# A Minibinder Against a DUF6378 Protein

The target is a DUF6378 domain-containing protein from Gammaproteobacteria: MSIKETLQQRGARYGEFSEVAETTYQLQEALKRSQPSSMTSSQIIALDMICNKMARIVNGDPSYIDNWHDIAGYATLVEQELSITNRDKEQSQ

The starting binder has 71 residues: SIDPAVLAELLGRFQRAVDELEAQGMPKGAAHYQRVYDALEKLDDPAMFDELVPFLRRDLDDVERELAANQ

Computed backbone of the complex, before any changes:
Amino acid sequence: MSIKETLQQRGARYGEFSEVAETTYQLQEALKRSQPSSMTSSQIIALDMICNKMARIVNGDPSYIDNWHDIAGYATLVEQELSITNRDKEQSQ
Amino acid sequence: SIDPAVLAELLGRFQRAVDELEAQGMPKGAAHYQRVYDALEKLDDPAMFDELVPFLRRDLDDVERELAANQ
């Protein structure tokens, strides 16, 4: 199986590379228009990567679980960060 | 503390992805990875950095394979 054939299989799962890039860009531009200056670096990274995973889902195989797994992972990391921050604020009261 | 070798690996890999995407005529794709690079460079939370590493490495593995096939 050639490298090109392997990427066609990945294109079926992750979406065609140029279509994914275009969709990711459009999603990020929409977020950037509204992005609060208070967003942390981890929140920015997580949202940008979630945009890329959404682009792969809609341009590829929406049943490929790894794209959904990665969205949940990035979101969970930020949720855990915020849960710690809220607990620290409550304890300092 | 953030491991400087792991950070240098990730920033270097993101920079190479940006450069290659631009060279292949995909500047919108390059813009995505440039935004991630810029945010990662400013990240100062070691626990969050360590948690992000496996996700970022997997995404870099994917884009690097896609770029190599297009050359």

The site is a largely helical surface. The binder's second helix lies along target Tyr25, Gln28, Ile45 and Met49, while its third runs from target Leu77 and Tyr74 past Lys53 to Phe17, which the first helix also reaches. All structures and outcomes below are unverified predictions from a model, not measurements.

Every edit is in the binder. Each mutant is built from and compared with the baseline, the best design up to that point.

## 1. Lys42Arg

The predicted effect of Lys42Arg on binding is negligible. Both side chains only graze target Ser41 from the second helix, so exchanging one positive group for another alters little. Lys42 stays.

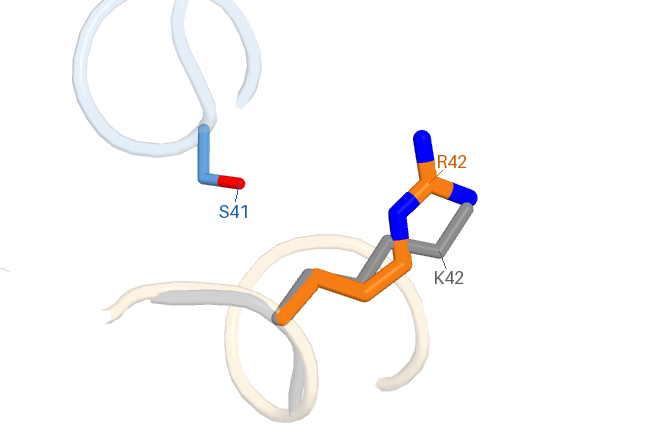
Lys42Arg beside target Ser41, with the old side chain in gray, the new one in orange and target residues in blue. Throughout, dashed lines are the polar contacts of just the one model drawn; the discussion ignores those that don't recur across predictions.

## 2. Glu51Gly+Phe55Arg

With Glu51Gly+Phe55Arg included, the binder is expected to outbind the baseline. In the third helix, Glu51 and Phe55 both lean on target Leu77. Gly51 scarcely reaches it, and Arg55 leaves it while keeping contact with target Gly73 and Tyr74. Binder Arg58 gains a salt bridge to target Asp66, and binder Phe14 loses target Met49.

Relief of crowding around Leu77 may help, as may trading an acid for a base near target acids, but neither edit can be credited alone. Both enter the baseline.

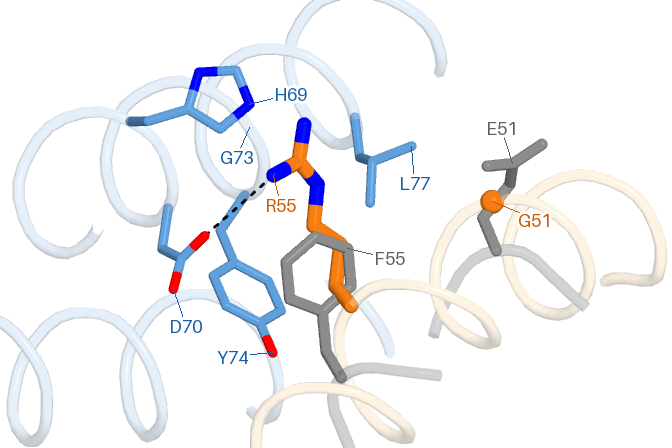
Glu51Gly and Phe55Arg near target Gly73, Tyr74 and Leu77.

## 3. Met48Glu

Mutant Met48Glu behaves in the model as an equal of the baseline. Met48, in the third helix, touches target Ser42, Leu77 and Glu81. Glutamate gives up Leu77 and brings a like charge near Glu81, but hydrogen-bonds to Ser42. Gain and loss may cancel, and Met48 is retained.

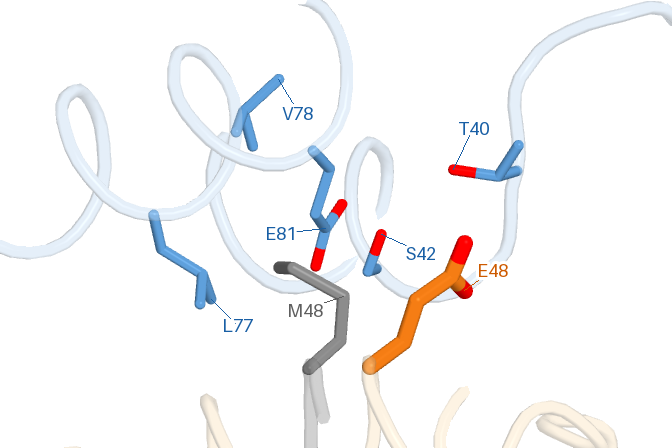
Met48Glu among target Ser42, Leu77 and Glu81.

## 4. Leu40Gln+Asp59Asn

For the Leu40Gln+Asp59Asn mutant, predicted binding deteriorates. In the second helix, Leu40 rests against target Ile45, which the polar glutamine hardly meets. In the third, Asp59 forms a salt bridge with target Lys53 and a hydrogen bond with target Tyr74. Neutral asparagine loses both and bonds to target Asn52 instead. Either loss could explain the decline, and neither edit is kept.

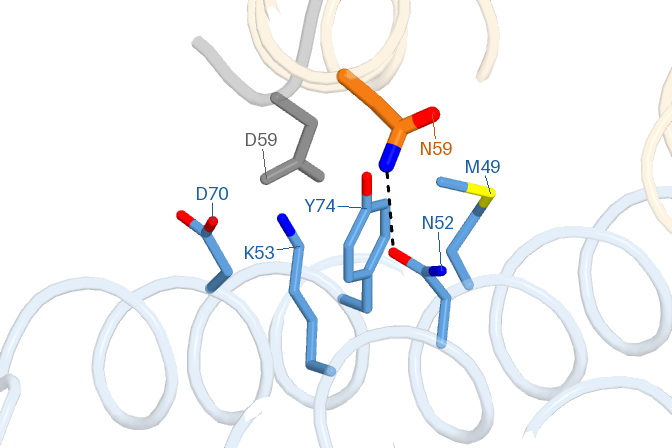
Asp59Asn near target Asn52, Lys53 and Tyr74.

## 5. Leu21Ile+Lys28Arg

The computed effect of Leu21Ile+Lys28Arg is strongly unfavorable. In the baseline, Leu21 of the first helix touches target Phe17, while Lys28 of the second lies against target Tyr25 and pairs with target Glu22. The model cannot place the mutant reliably, so there are no new contacts to explain the result. Both edits are dropped.

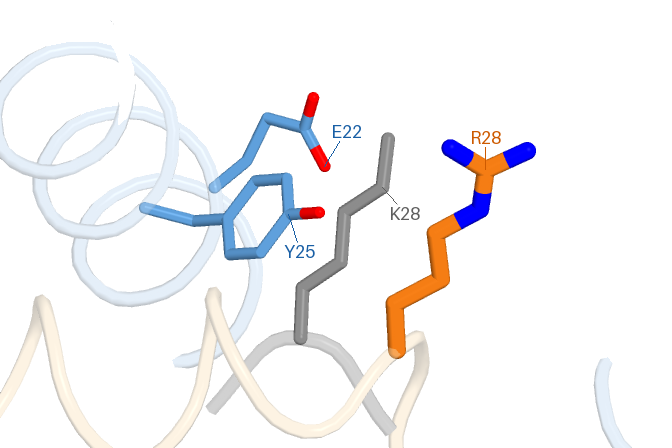
Lys28Arg near target Glu22 and Tyr25, with the mutant laid onto the earlier design's pose.

## 6. Asp59Leu

A binder carrying Asp59Leu is predicted to underperform the baseline. Leucine preserves the contact with target Met49 but can bond to neither Lys53 nor Tyr74 of the target. Some distant contacts shift as well. The polar bonds of Asp59 seem worth more than the cost of sitting near target Asp70, and the aspartate stays.

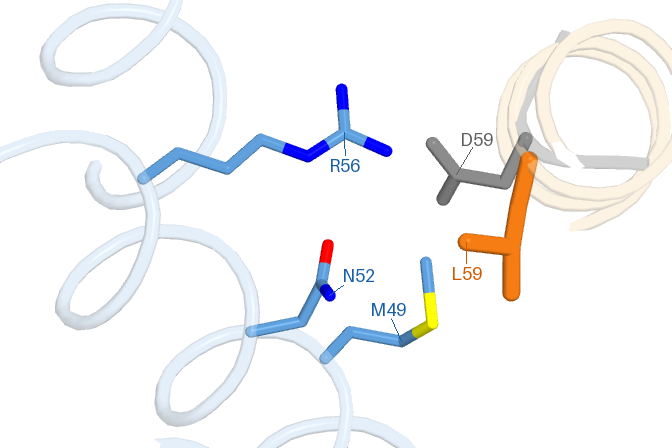
Asp59Leu near target Met49, Asn52 and Arg56, with the old binder laid onto the new pose.

## 7. Gly25Leu+Asp59Glu

Mutant Gly25Leu+Asp59Glu is modelled as a compromised binder. Glu59 keeps the salt bridge to target Lys53 but loses the hydrogen bond to target Tyr74. All three replacements of Asp59 lack that bond, which suggests that reach matters as well as charge.

Loop position 25 makes no lasting target contact in either form, yet replacing its flexible glycine could strain the turn. The blame cannot be divided, and both edits are discarded.

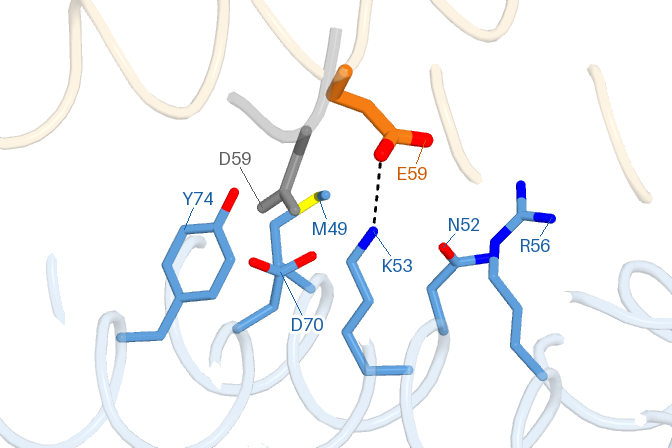
Asp59Glu near target Met49, Lys53 and Tyr74.

## 8. Leu43Phe

For the Leu43Phe mutant, binding probably weakens. Leu43, in the loop after the second helix, sits against target Ser41 and Ser42. Phenylalanine keeps both and adds target Ile45, so the contacts alone do not explain the decline. The rigid ring may fit less comfortably, and leucine remains.

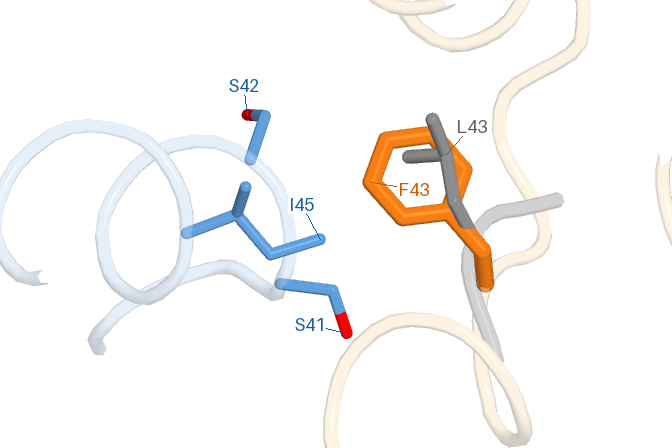
Leu43Phe against target Ser41, Ser42 and Ile45.

## 9. His32Asn+Leu67Lys

The modelled effect of His32Asn+Leu67Lys on binding is about neutral. His32, in the second helix, touches target Thr24, Gln28 and Asp48 and hydrogen-bonds to Gln28. The smaller asparagine bonds to the backbone of target Ala21 and touches target Thr24 and Tyr25. Late in the third helix, Lys67 abandons the contact Leu67 makes with target Phe17, and binder Val63 loses it too. The edits may be individually mild or may offset each other, and neither is adopted.

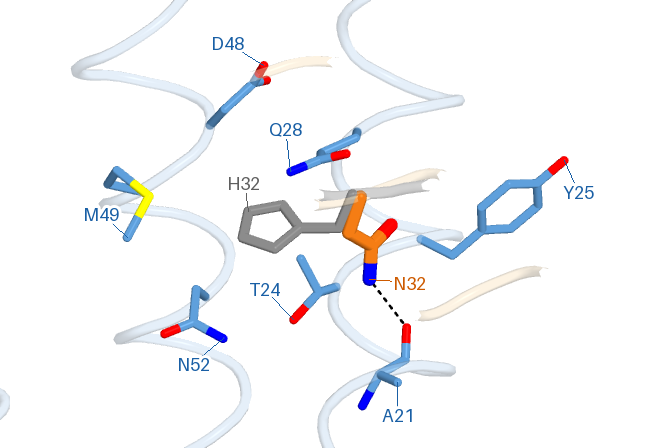
His32Asn near target Ala21, Thr24, Tyr25 and Gln28.

## 10. Gly51Ile

With Gly51Ile in place, the binder is expected to fall far below the baseline. Isoleucine presses against target Leu77, which glycine only skims, and binder Val63 loses target Phe17. Although the new hydrophobic contact looks attractive, a bulky side chain branched close to the backbone may wedge the third helix out of position. Gly51 is kept.

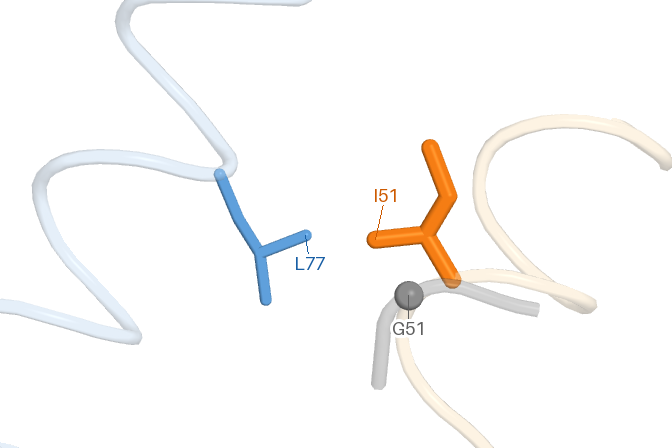
Gly51Ile against target Leu77.

## 11. Asn70Asp

Mutant Asn70Asp behaves computationally much like the baseline. Asn70, at the end of the third helix, has no persistent partner. Aspartate touches target Tyr14 but forms no salt bridge, and this peripheral contact seems to add little. The edit is set aside.

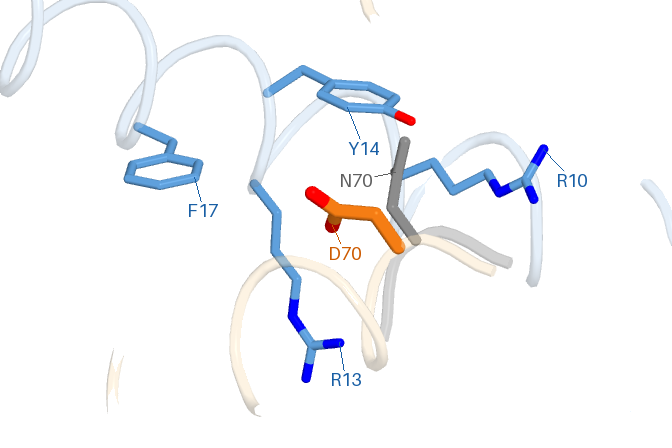
Asn70Asp near target Arg10, Arg13 and Tyr14.

## 12. Leu43Ser

For the Leu43Ser mutant, predicted binding declines. Serine loses the leucine's contact with target Ser42 and only brushes target Ser41. Binder Ala39 also slips from target Ile44, though binder Leu52 picks up Ser42. Since both a larger and a smaller residue fare worse, this loop position appears to suit a medium aliphatic side chain. Leu43 stays.

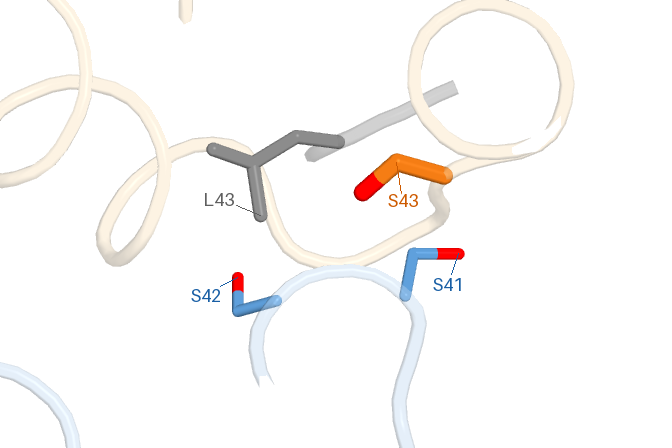
Leu43Ser beside target Ser41 and Ser42.

## 13. His32Phe

The predicted effect of His32Phe on binding is favorable. Phenylalanine retains contact with target Thr24, Gln28 and Asp48 and extends to target Met49 and Asn52. Its ring cannot form hydrogen bonds as histidine's can, but the larger nonpolar face probably fills this space better, particularly beside the methionine. Binder Arg35 also settles against target Gln28, while binder Arg58 loses its bridge to target Asp66. Phe32 joins the baseline.

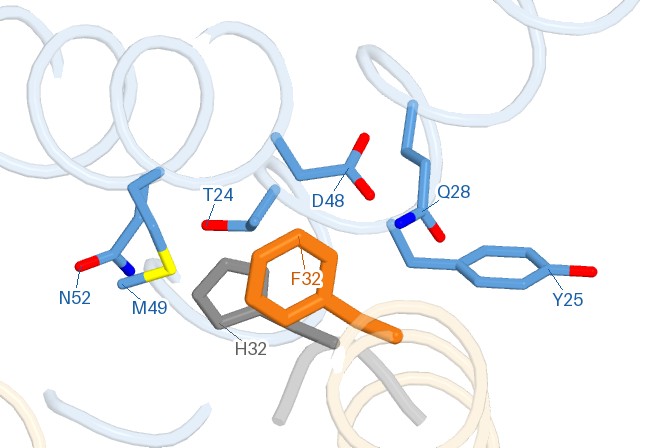
His32Phe among target Thr24, Gln28, Asp48, Met49 and Asn52.

## 14. Arg35His

With Arg35His included, the binder is predicted to surpass the baseline. Arg35, one helical turn beyond Phe32, hydrogen-bonds to target Gln28 but holds its positive charge close to target Lys32. Histidine touches both residues, keeps the bond to Gln28 and adds one to target Asp48. Being mostly uncharged at neutral pH, it likely eases the repulsion while still serving the polar neighbors. His35 is carried forward.

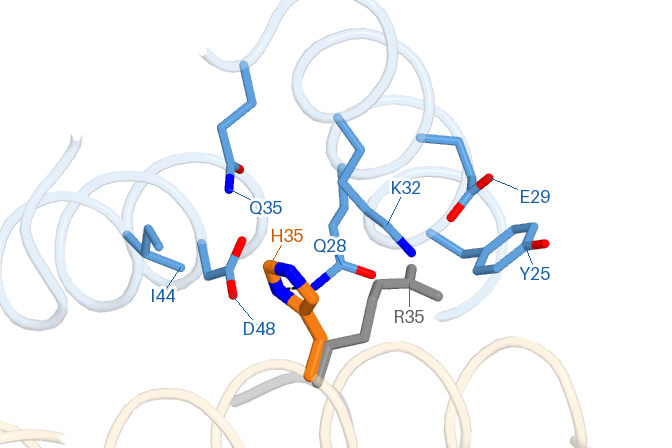
Arg35His among target Gln28, Lys32 and Asp48.

## 15. Arg55Met

Mutant Arg55Met is modelled as equivalent to the baseline. Arg55 lies along target Gly73 and Tyr74 and hydrogen-bonds to the backbone of Gly73. Methionine loses that bond but covers the same residues plus target Asp70. A long, flexible side chain seems sufficient here, even without a charge. Arg55 remains.

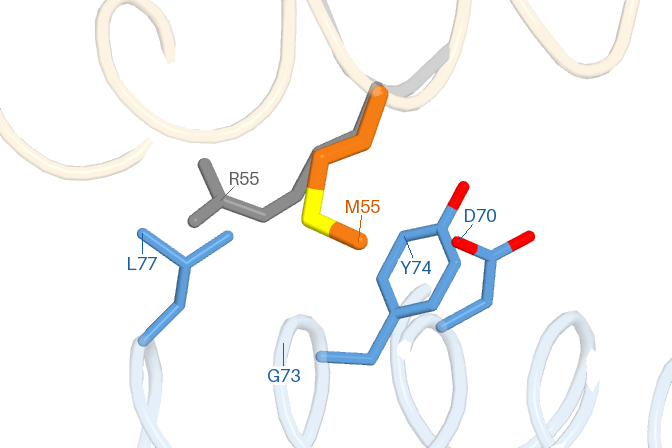
Arg55Met along target Asp70, Gly73 and Tyr74.

## 16. Met48Asn

For the Met48Asn mutant, binding probably persists unchanged. The shorter asparagine keeps contact with target Glu81 but lets go of target Ser42 and Leu77. Together with the glutamate result, this suggests that the methionine's hydrophobic contact contributes little. Met48 is left in place.

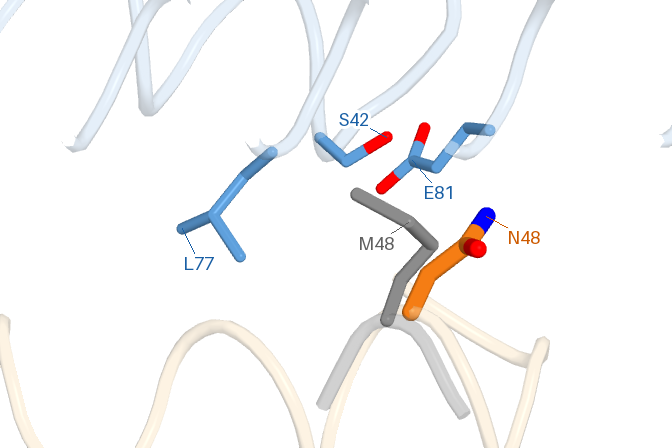
Met48Asn near target Ser42, Leu77 and Glu81.

## 17. Lys28Arg

The computed effect of Lys28Arg alone is essentially nil. Arginine preserves both the salt bridge to target Glu22 and the contact with target Tyr25. This points to Leu21Ile as the likelier source of trouble in mutant 5, although that edit is never tested alone and the baseline has since changed. Lys28 stays.

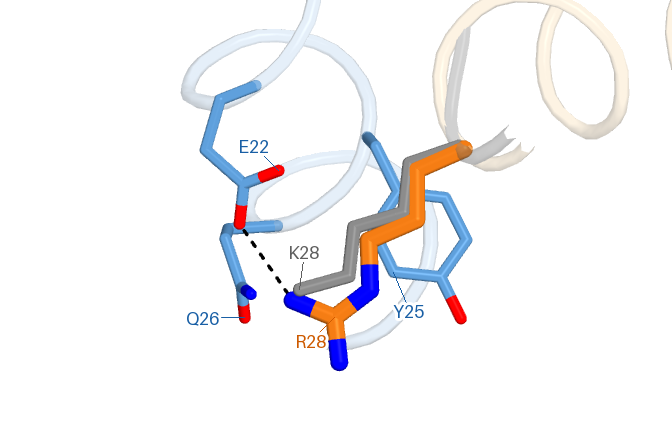
Lys28Arg beside target Glu22 and Tyr25.

## 18. Glu66Asp

A binder carrying Glu66Asp is expected to track the baseline closely. Both acids touch target Phe17 from late in the third helix, so the shorter side chain appears to sacrifice little. Glu66 is retained.

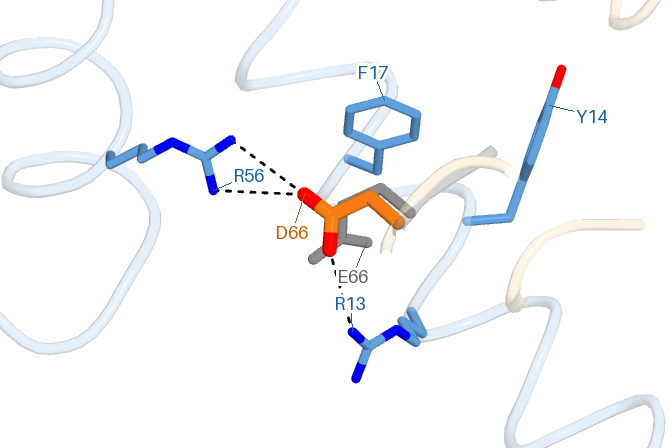
Glu66Asp near target Tyr14, Phe17 and Arg56.

## 19. Arg58Trp+Glu66Asp

Mutant Arg58Trp+Glu66Asp behaves in the model as another equal of the baseline. Arg58, in the third helix, only grazes target Asp70, and tryptophan finds no stable partner. Asp66 keeps target Phe17 and now forms a salt bridge with target Arg10, without evident net benefit. Neither edit is adopted.

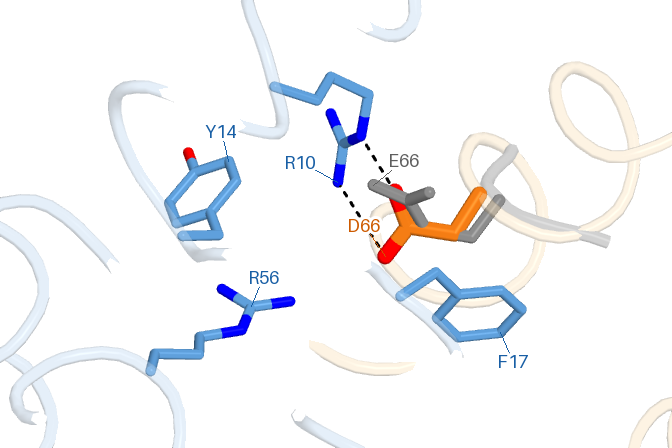
Glu66Asp near target Arg10 and Phe17.

## The resulting design

The best design is mutant 14, which carries His32Phe+Arg35His+Glu51Gly+Phe55Arg. Its interface is modelled with confidence, and it is predicted to bind far better than the starting binder.

Its sequence is: SIDPAVLAELLGRFQRAVDELEAQGMPKGAAFYQHVYDALEKLDDPAMFDGLVPRLRRDLDDVERELAANQ

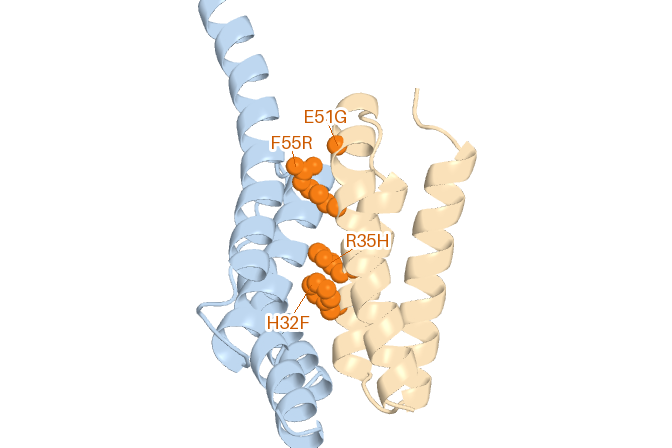
The final complex, with the target in pale blue, the binder in pale orange and the side chains that differ from the start as orange spheres.

## What the target asks of a binder

On the binder's second helix, the predictions favor a nonpolar aromatic ring at position 32, reaching target Met49, and a largely neutral hydrogen-bonding residue at 35, between target Gln28 and Asp48. Either lysine or arginine at 28 can pair with target Glu22. In the following loop, leucine is preferred at 43.

On the third helix, they favor aspartate at 59, which engages both Lys53 and Tyr74 of the target, and glycine at 51 together with arginine or methionine at 55. Binder Leu40, Leu52 and Leu56 cover target Ile45, and binder Leu21 and Met26 meet target Phe17, though none is tested alone. Positions 42, 48, 58, 66 and 70 tolerate the edits tried.

The predictions argue against branched bulk at 51, a ring or a small polar residue at 43, loss of the aspartate at 59, a positive charge facing target Lys32 and, less certainly, isoleucine at 21. An added contact is no guarantee of better predicted binding: the side chain must also suit the space and the charges around it.